# Mutating a helical minibinder against a GatB/YqeY domain

The target, a GatB/YqeY domain-containing protein from Bacillota: MSTKERLTEDMKQAMKDKEAGKLRLSVIRMVRASIKNVEIDRKKELAEEEVLDVLAKELKLRRDAMAEFEKANRLDLVENLEKEVAVLMAYLPQQLTEEEVRVFVADAVQETQASTAKDMGKVMAALMPKVKGRADGKLVNTIVREMLNN

The starting binder, 69 residues long: MTAKELYEKPKRDVREAKRAFKEGEEPDPEPVEMAEARLELVKQLTGYTPKNPNPPEGIEQIVREVQAQ

Predicted structure:
Amino acid sequence: MSTKERLTEDMKQAMKDKEAGKLRLSVIRMVRASIKNVEIDRKKELAEEEVLDVLAKELKLRRDAMAEFEKANRLDLVENLEKEVAVLMAYLPQQLTEEEVRVFVADAVQETQASTAKDMGKVMAALMPKVKGRADGKLVNTIVREMLNN
Amino acid sequence: MTAKELYEKPKRDVREAKRAFKEGEEPDPEPVEMAEARLELVKQLTGYTPKNPNPPEGIEQIVREVQAQ
Repeated sequence: MSTKERLTEDMKQAMKDKEAGKLRLSVIRMVRASIKNVEIDRKKELAEEEVLDVLAKELKLRRDAMAEFEKANRLDLVENLEKEVAVLMAYLPQQLTEEEVRVFVADAVQETQASTAKDMGKVMAALMPKVKGRADGKLVNTIVREMLNN
Repeated sequence: MTAKELYEKPKRDVREAKRAFKEGEEPDPEPVEMAEARLELVKQLTGYTPKNPNPPEGIEQIVREVQAQ
């Protein structure tokens, strides 16, 4: 079952769940609108990978907002966004552990023959297709810098 | 910029989409649904509450990127 099909089915279930499904329904509606907006811009239906890219962007927007509200000591707003992130996470690939990220980074460093921080861009270009949407960008960046400084 | 100012555009977009649908200029209800969903996203990102009219500077930039789509 495609992610677009899952979103549609889950929207129908959330509507049936009334008050208990209200948060999930709201998040699903926002995601479906973002997908449709991209489809209109590109004048095509999105393939599964492109749908997952939209979902990853939705997640990143909320995590970025949470970081800003945390800096502003608005933990009430962080809590609300955490609930939405949890809904989004159900549709994204299983997240990589730190150890799994380290393996991918080591492979990318080897593949690109990288040895110094000047090679950061080359390593990231080889690495991002493999970890995009599956790991926190800050964690990935930290690990790459760590391996290139040794 | 205030939270109110940040969501004025998506609020206008909802109003315009509803008008076009009601008046028959746009027979598809989907544009209304899309505009409403975008307004909801901006509300979530700005932390819309009666007490907090001014979101952090970083939130303003995030919202502007969403609205530029």

The site was helical, with one face running from target S26 to N37 and another from K57 to A72, plus nearby residues such as L81 and E84. Hydrophobic M30, L61, A65 and F69 lay among charged side chains. Binder helix 2 mainly covered the first face, while helix 3 and the loop before it covered the second.

All structures were models, and computation alone decided whether a mutation helped, hurt or left binding unchanged. Each step was built on the running best and compared with it. Mutations always refer to the binder.

## Helix 2 near target E84

The first step was Q44H, at a helix 2 glutamine that lay against target E84. It was predicted to be beneficial and became the running best. The histidine hydrogen-bonded to E84 and also reached target M30. Its ring probably suited this mixed spot, offering an NH to the carboxylate and a flat surface to the methionine.

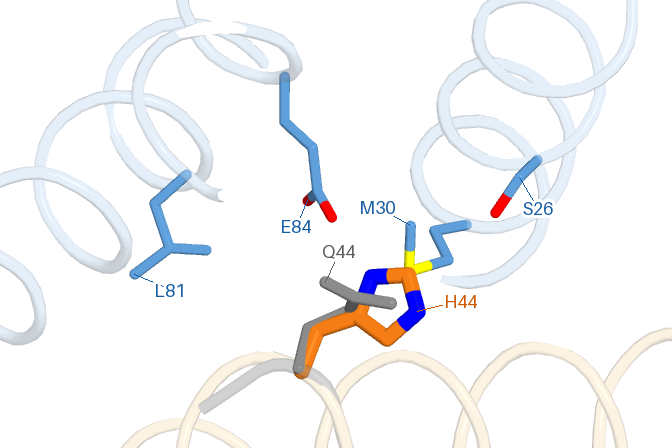
Q44H with target S26, M30, L81 and E84, showing the old side chain in gray, the new one in orange and target residues in blue. Here and below, any dashes link polar atoms that lie close in one sampled model; the text counts only contacts that most of the models share.

## Along helices 2 and 3

G58T/V63I changed two helix 3 positions: the glycine grazed target E68, and the valine had no lasting contact. The variant ranked lower and was dropped. Neither new side chain engaged the target, and the binder sat differently. Both are β-branched, and one may have disturbed the helix, but the contacts did not establish a cause.

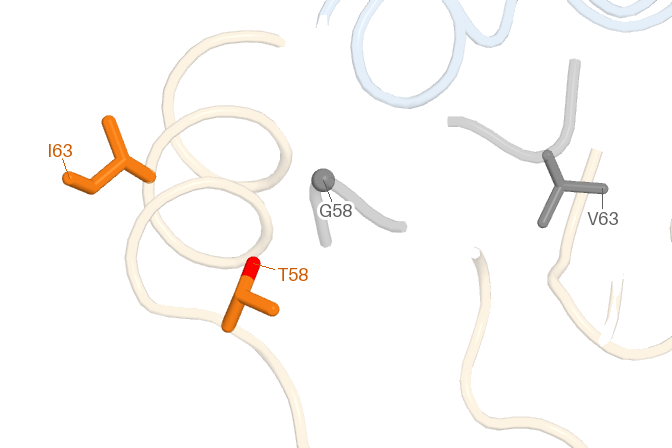
G58T/V63I, with the old binder overlaid on the new pose and no target residue near enough to draw.

Next came R38N/P56S/Q69I. In helix 2, R38 hydrogen-bonded to target S34. Loop residue P56 rested on target F69 and A72, and terminal Q69 brushed several residues, including target K57 and L61. The combination was predicted to be neutral and was not kept. The asparagine bonded to target N37 instead, the serine made only glancing contacts, and the isoleucine packed against L61. Gains and losses may have cancelled.

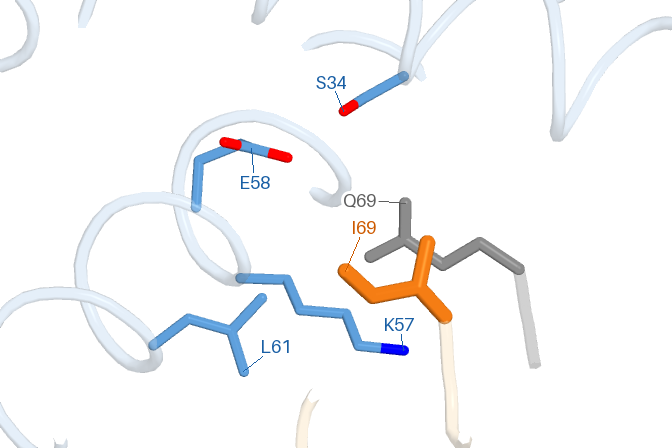
Q69I with target S34, K57, E58 and L61.

A37R/R38K/L41F altered three helix 2 residues, which touched target R29, S34 and M30, respectively. This variant was expected to be a much weaker binder and was discarded. It had no reliable binding pose. An arginine facing target R29 could bring both crowding and charge repulsion, and the phenylalanine might not fit, though neither was tested alone.

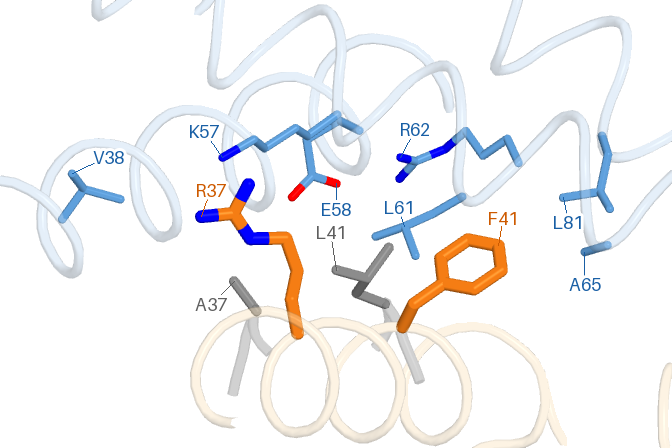
L41F and A37R, with target residues including V38, E58, L61 and R62.

In L41M/H44K/E65K, the leucine touched target M30, the histidine touched M30 and E84, and the helix 3 glutamate sat near target D64, a like charge. The ranking was essentially unchanged, so the running best stayed. The methionine kept the M30 contact, while K44 formed a salt bridge with E84 but lost M30. Binder K65 paired with D64 and touched L61, yet approached target K60, plausibly trading one repulsion for another.

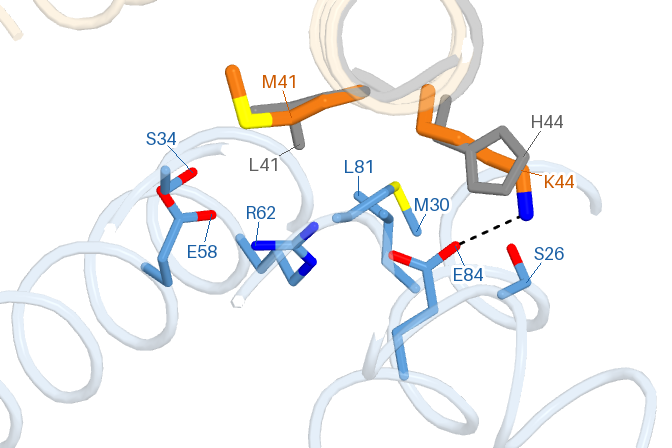
H44K and L41M, with target residues including M30, E58 and E84.

M34Y/V66L involved a helix 2 methionine lying on target A33 and K36, and a helix 3 valine on target L61. The modelled interface improved, and both mutations were carried forward. The tyrosine kept those neighbors and added packing and a hydrogen bond with target N37. The leucine stayed on L61, which binder I62 now reached too, and the backbone of binder E65 bonded to target K57. Broader aromatic coverage or leucine's greater helix preference could each have contributed.

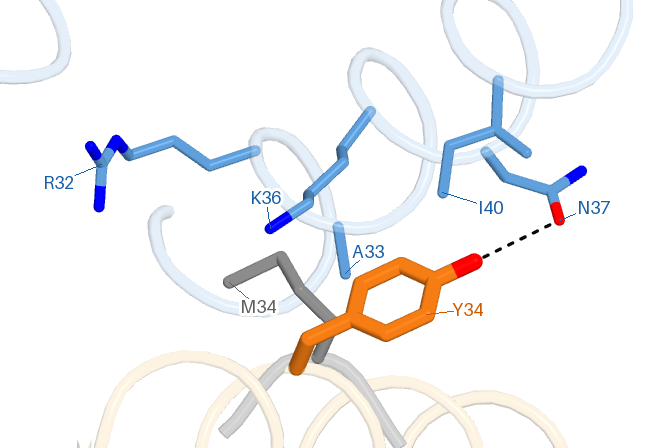
M34Y with target R32, A33, K36, N37 and I40.

## The loop and the end of helix 2

K51A shortened a loop lysine that had no persistent target contact. It was predicted to be neutral and was left out. The alanine made no contact either, consistent with a position outside the interface.

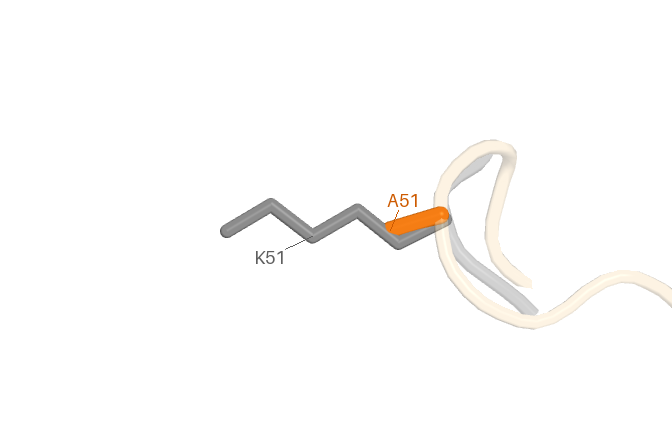
K51A, with no target residue close enough to show.

L45E put a charge in place of a helix 2 leucine that packed against target L61 and R62. It ranked about level with the running best and was not adopted. The binder took a different pose, with the glutamate against target F69 and L81 and near the like charge of E84. The tie therefore said little about whether the leucine's original spot could accept an acid.

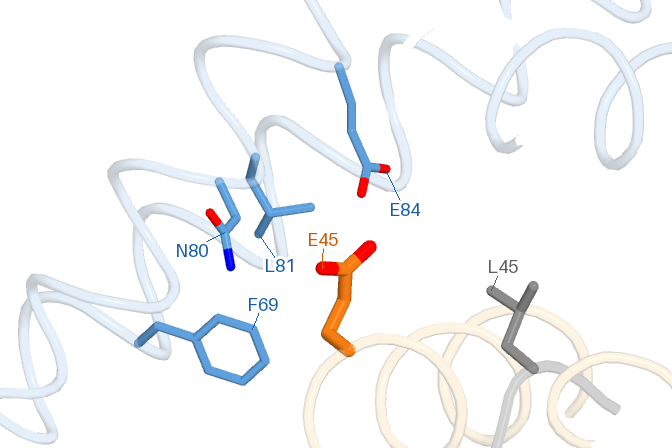
L45E with target F69, N80, L81 and E84, the old binder superposed on the new pose.

## Across the two target faces

A37I/Q69L enlarged the alanine facing target R29 and replaced the terminal glutamine on target K57. The pair was computed to be strongly unfavorable and was rejected. The isoleucine touched target R29, M30 and A33, while the leucine touched V38 and K57 and made a backbone hydrogen bond to N37. However, binder Y34 lost N37 and binder R38 lost A33. Extra bulk at position 37 may have wedged helix 2 away, despite the new contacts.

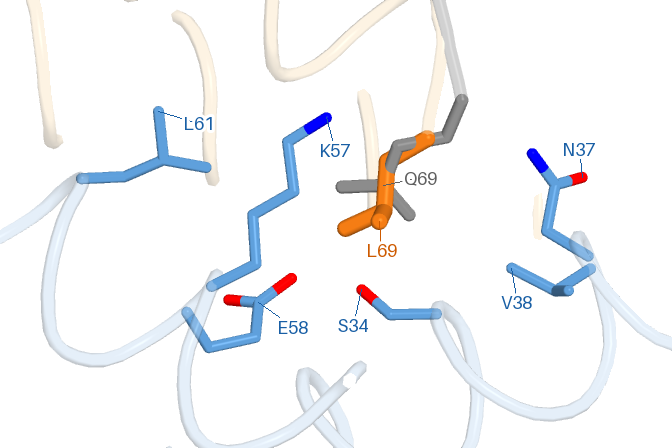
Q69L, with target residues including N37, V38 and K57.

I62F/Q69H followed, at a helix 3 isoleucine seated on target L61, D64 and A65, and at the same terminal glutamine. The modelled interface deteriorated sharply, and neither mutation was kept. The histidine still touched K57, but the phenylalanine exchanged L61 for target E68. Binder I59 also lost A65, and binder R38 lost N37. The ring may have been too large for this seat, though Q69H could share the blame.

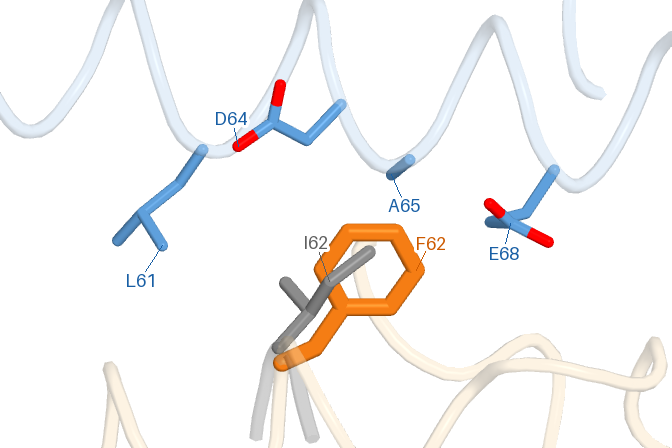
I62F with target L61, D64, A65 and E68.

Y34M/G58M reverted the tyrosine on target A33, K36 and N37 and replaced the glycine skimming target E68. The result was expected to be a weaker binder and was set aside. Binder M34 touched only R32 and A33, while M58 packed against E68 and F69. Binder R38 lost A33 and N37, and H44 lost M30. This fitted a useful role for the tyrosine, but filling the space at position 58 might also have shifted the binder.

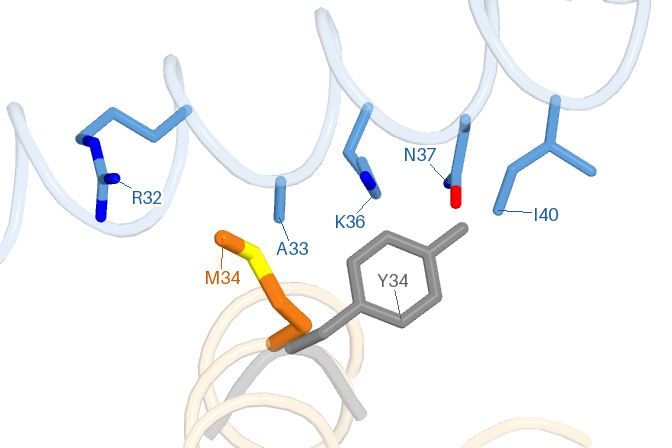
Y34M with target R32, A33, K36, N37 and I40.

R38H/I62Q changed the arginine on target A33, S34 and N37 and the isoleucine on target L61, D64 and A65. It was predicted to be deleterious and went no further. The pose changed: the histidine bonded to target E68, and the glutamine found no stable partner. Losing a hydrophobic anchor, the arginine's reach, or both could explain the rearrangement.

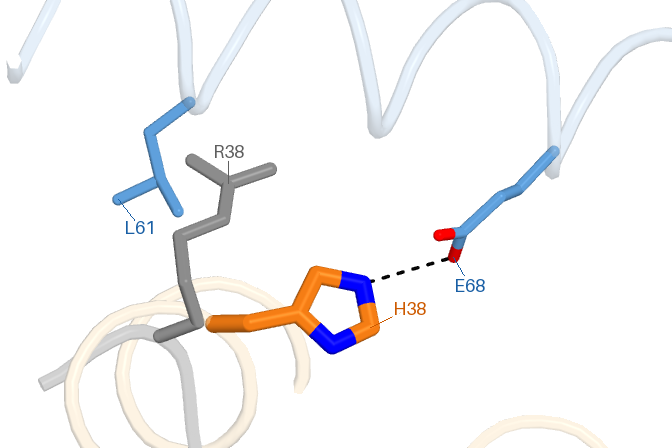
R38H with target L61 and E68, the old binder overlaid on the new pose.

L41F/G58Y placed rings at the leucine on target M30 and the glycine beside target E68. It ranked far lower and was dropped. No dependable pose emerged, as with the earlier variant containing L41F. Since methionine had been tolerated, position 41 may need a non-aromatic chain, although L41F was never isolated.

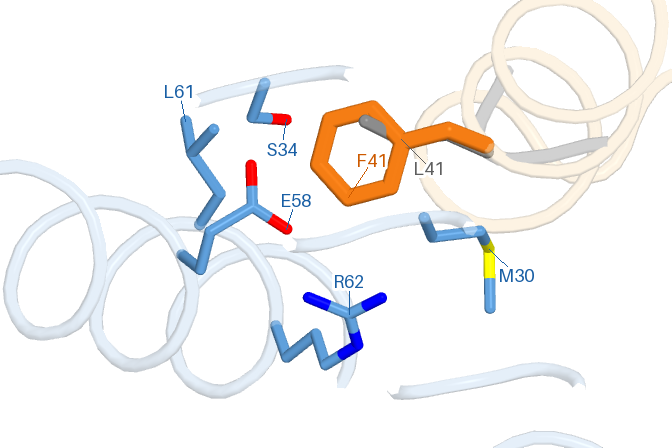
L41F with target M30, S34, E58, L61 and R62, the variant laid onto the earlier pose.

## Helix 1, helix 2 and the loop

P10A/R15E/K18E changed three helix 1 residues, none in steady contact with the target. The set was computed to be favorable and became the running best. The new residues made no contacts either, and binder Y34 lost N37 while binder R38 lost A33, so contacts did not explain the gain. Removing a proline may have steadied the helix, or added negative charge may have suited the site's lysines and arginines.

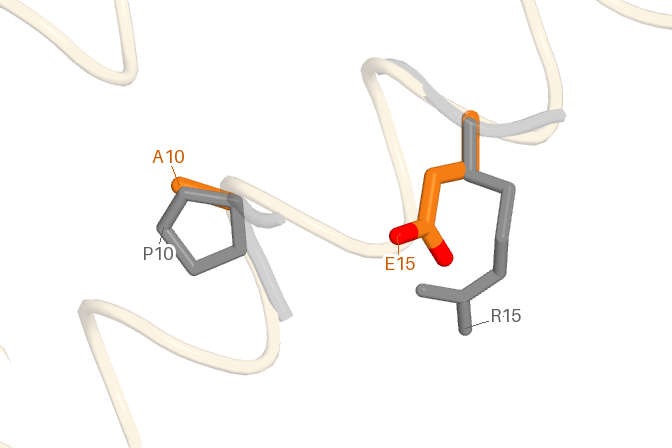
P10A and R15E, with no target residue within drawing range.

V42I/P55V changed a helix 2 valine and a loop proline, both without sustained target contact. The variant ranked higher and was carried forward. Neither replacement engaged the target, so any benefit was presumably indirect, perhaps through internal packing or loop shape.

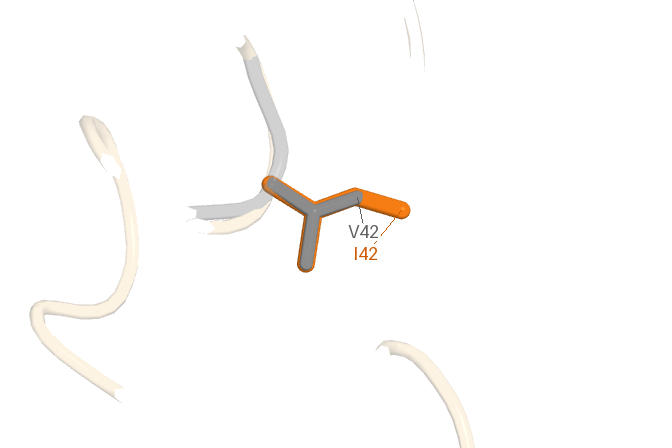
V42I, with no target residue near enough to appear.

L45W/P56H replaced the leucine on target L61 and R62 and the proline on target F69 and A72. It was predicted to be severely deleterious and was rejected. The binder could not be placed with confidence. Tryptophan may have overfilled the leucine's space, or histidine may have upset the loop, although a serine there had been tolerated.

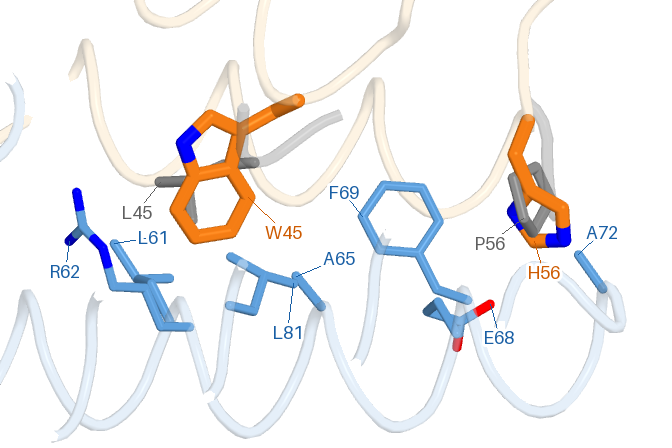
L45W/P56H, with target residues including L61, R62, F69 and A72.

## What this target wants from a binder

The best design combined Q44H, M34Y/V66L, P10A/R15E/K18E and V42I/P55V. It ranked far higher than the start, with a confidently predicted interface.

Its sequence: MTAKELYEKAKRDVEEAERAFKEGEEPDPEPVEYAEARLELIKHLTGYTPKNPNVPEGIEQIVRELQAQ

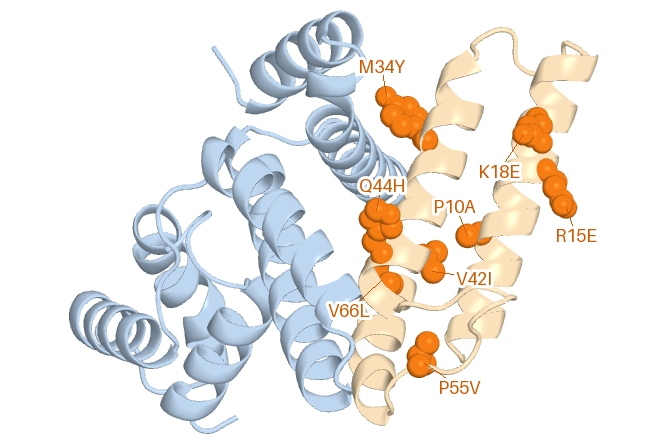
The whole final complex, with the target in pale blue, the binder in pale orange and side chains differing from the start as orange spheres.

On helix 2, the predictions favored histidine at 44, spanning target M30 and E84, the only gain traced to a single mutation. They also supported tyrosine at 34 over target R32, A33 and K36, without requiring its N37 hydrogen bond. Small A37 faced target R29, and aliphatic L41 and L45 covered target M30 and L61. Around these, binder E30 paired with target R32, and E40 bonded to target S26.

On the second face, the favored arrangement kept binder P56 and I59 on target F69 and compact, hydrophobic I62 on target A65. Binder E65 paired with target K60 while remaining near D64, and reversing that charge brought no evident gain. Away from the interface, a more acidic helix 1 without P10 was also favored.

The predictions argued against bulk at binder position 37, large rings at 41, 45 or 62, glutamine at 62, and replacing G58. Each warning came from combined mutations, so these remain suspects rather than isolated causes.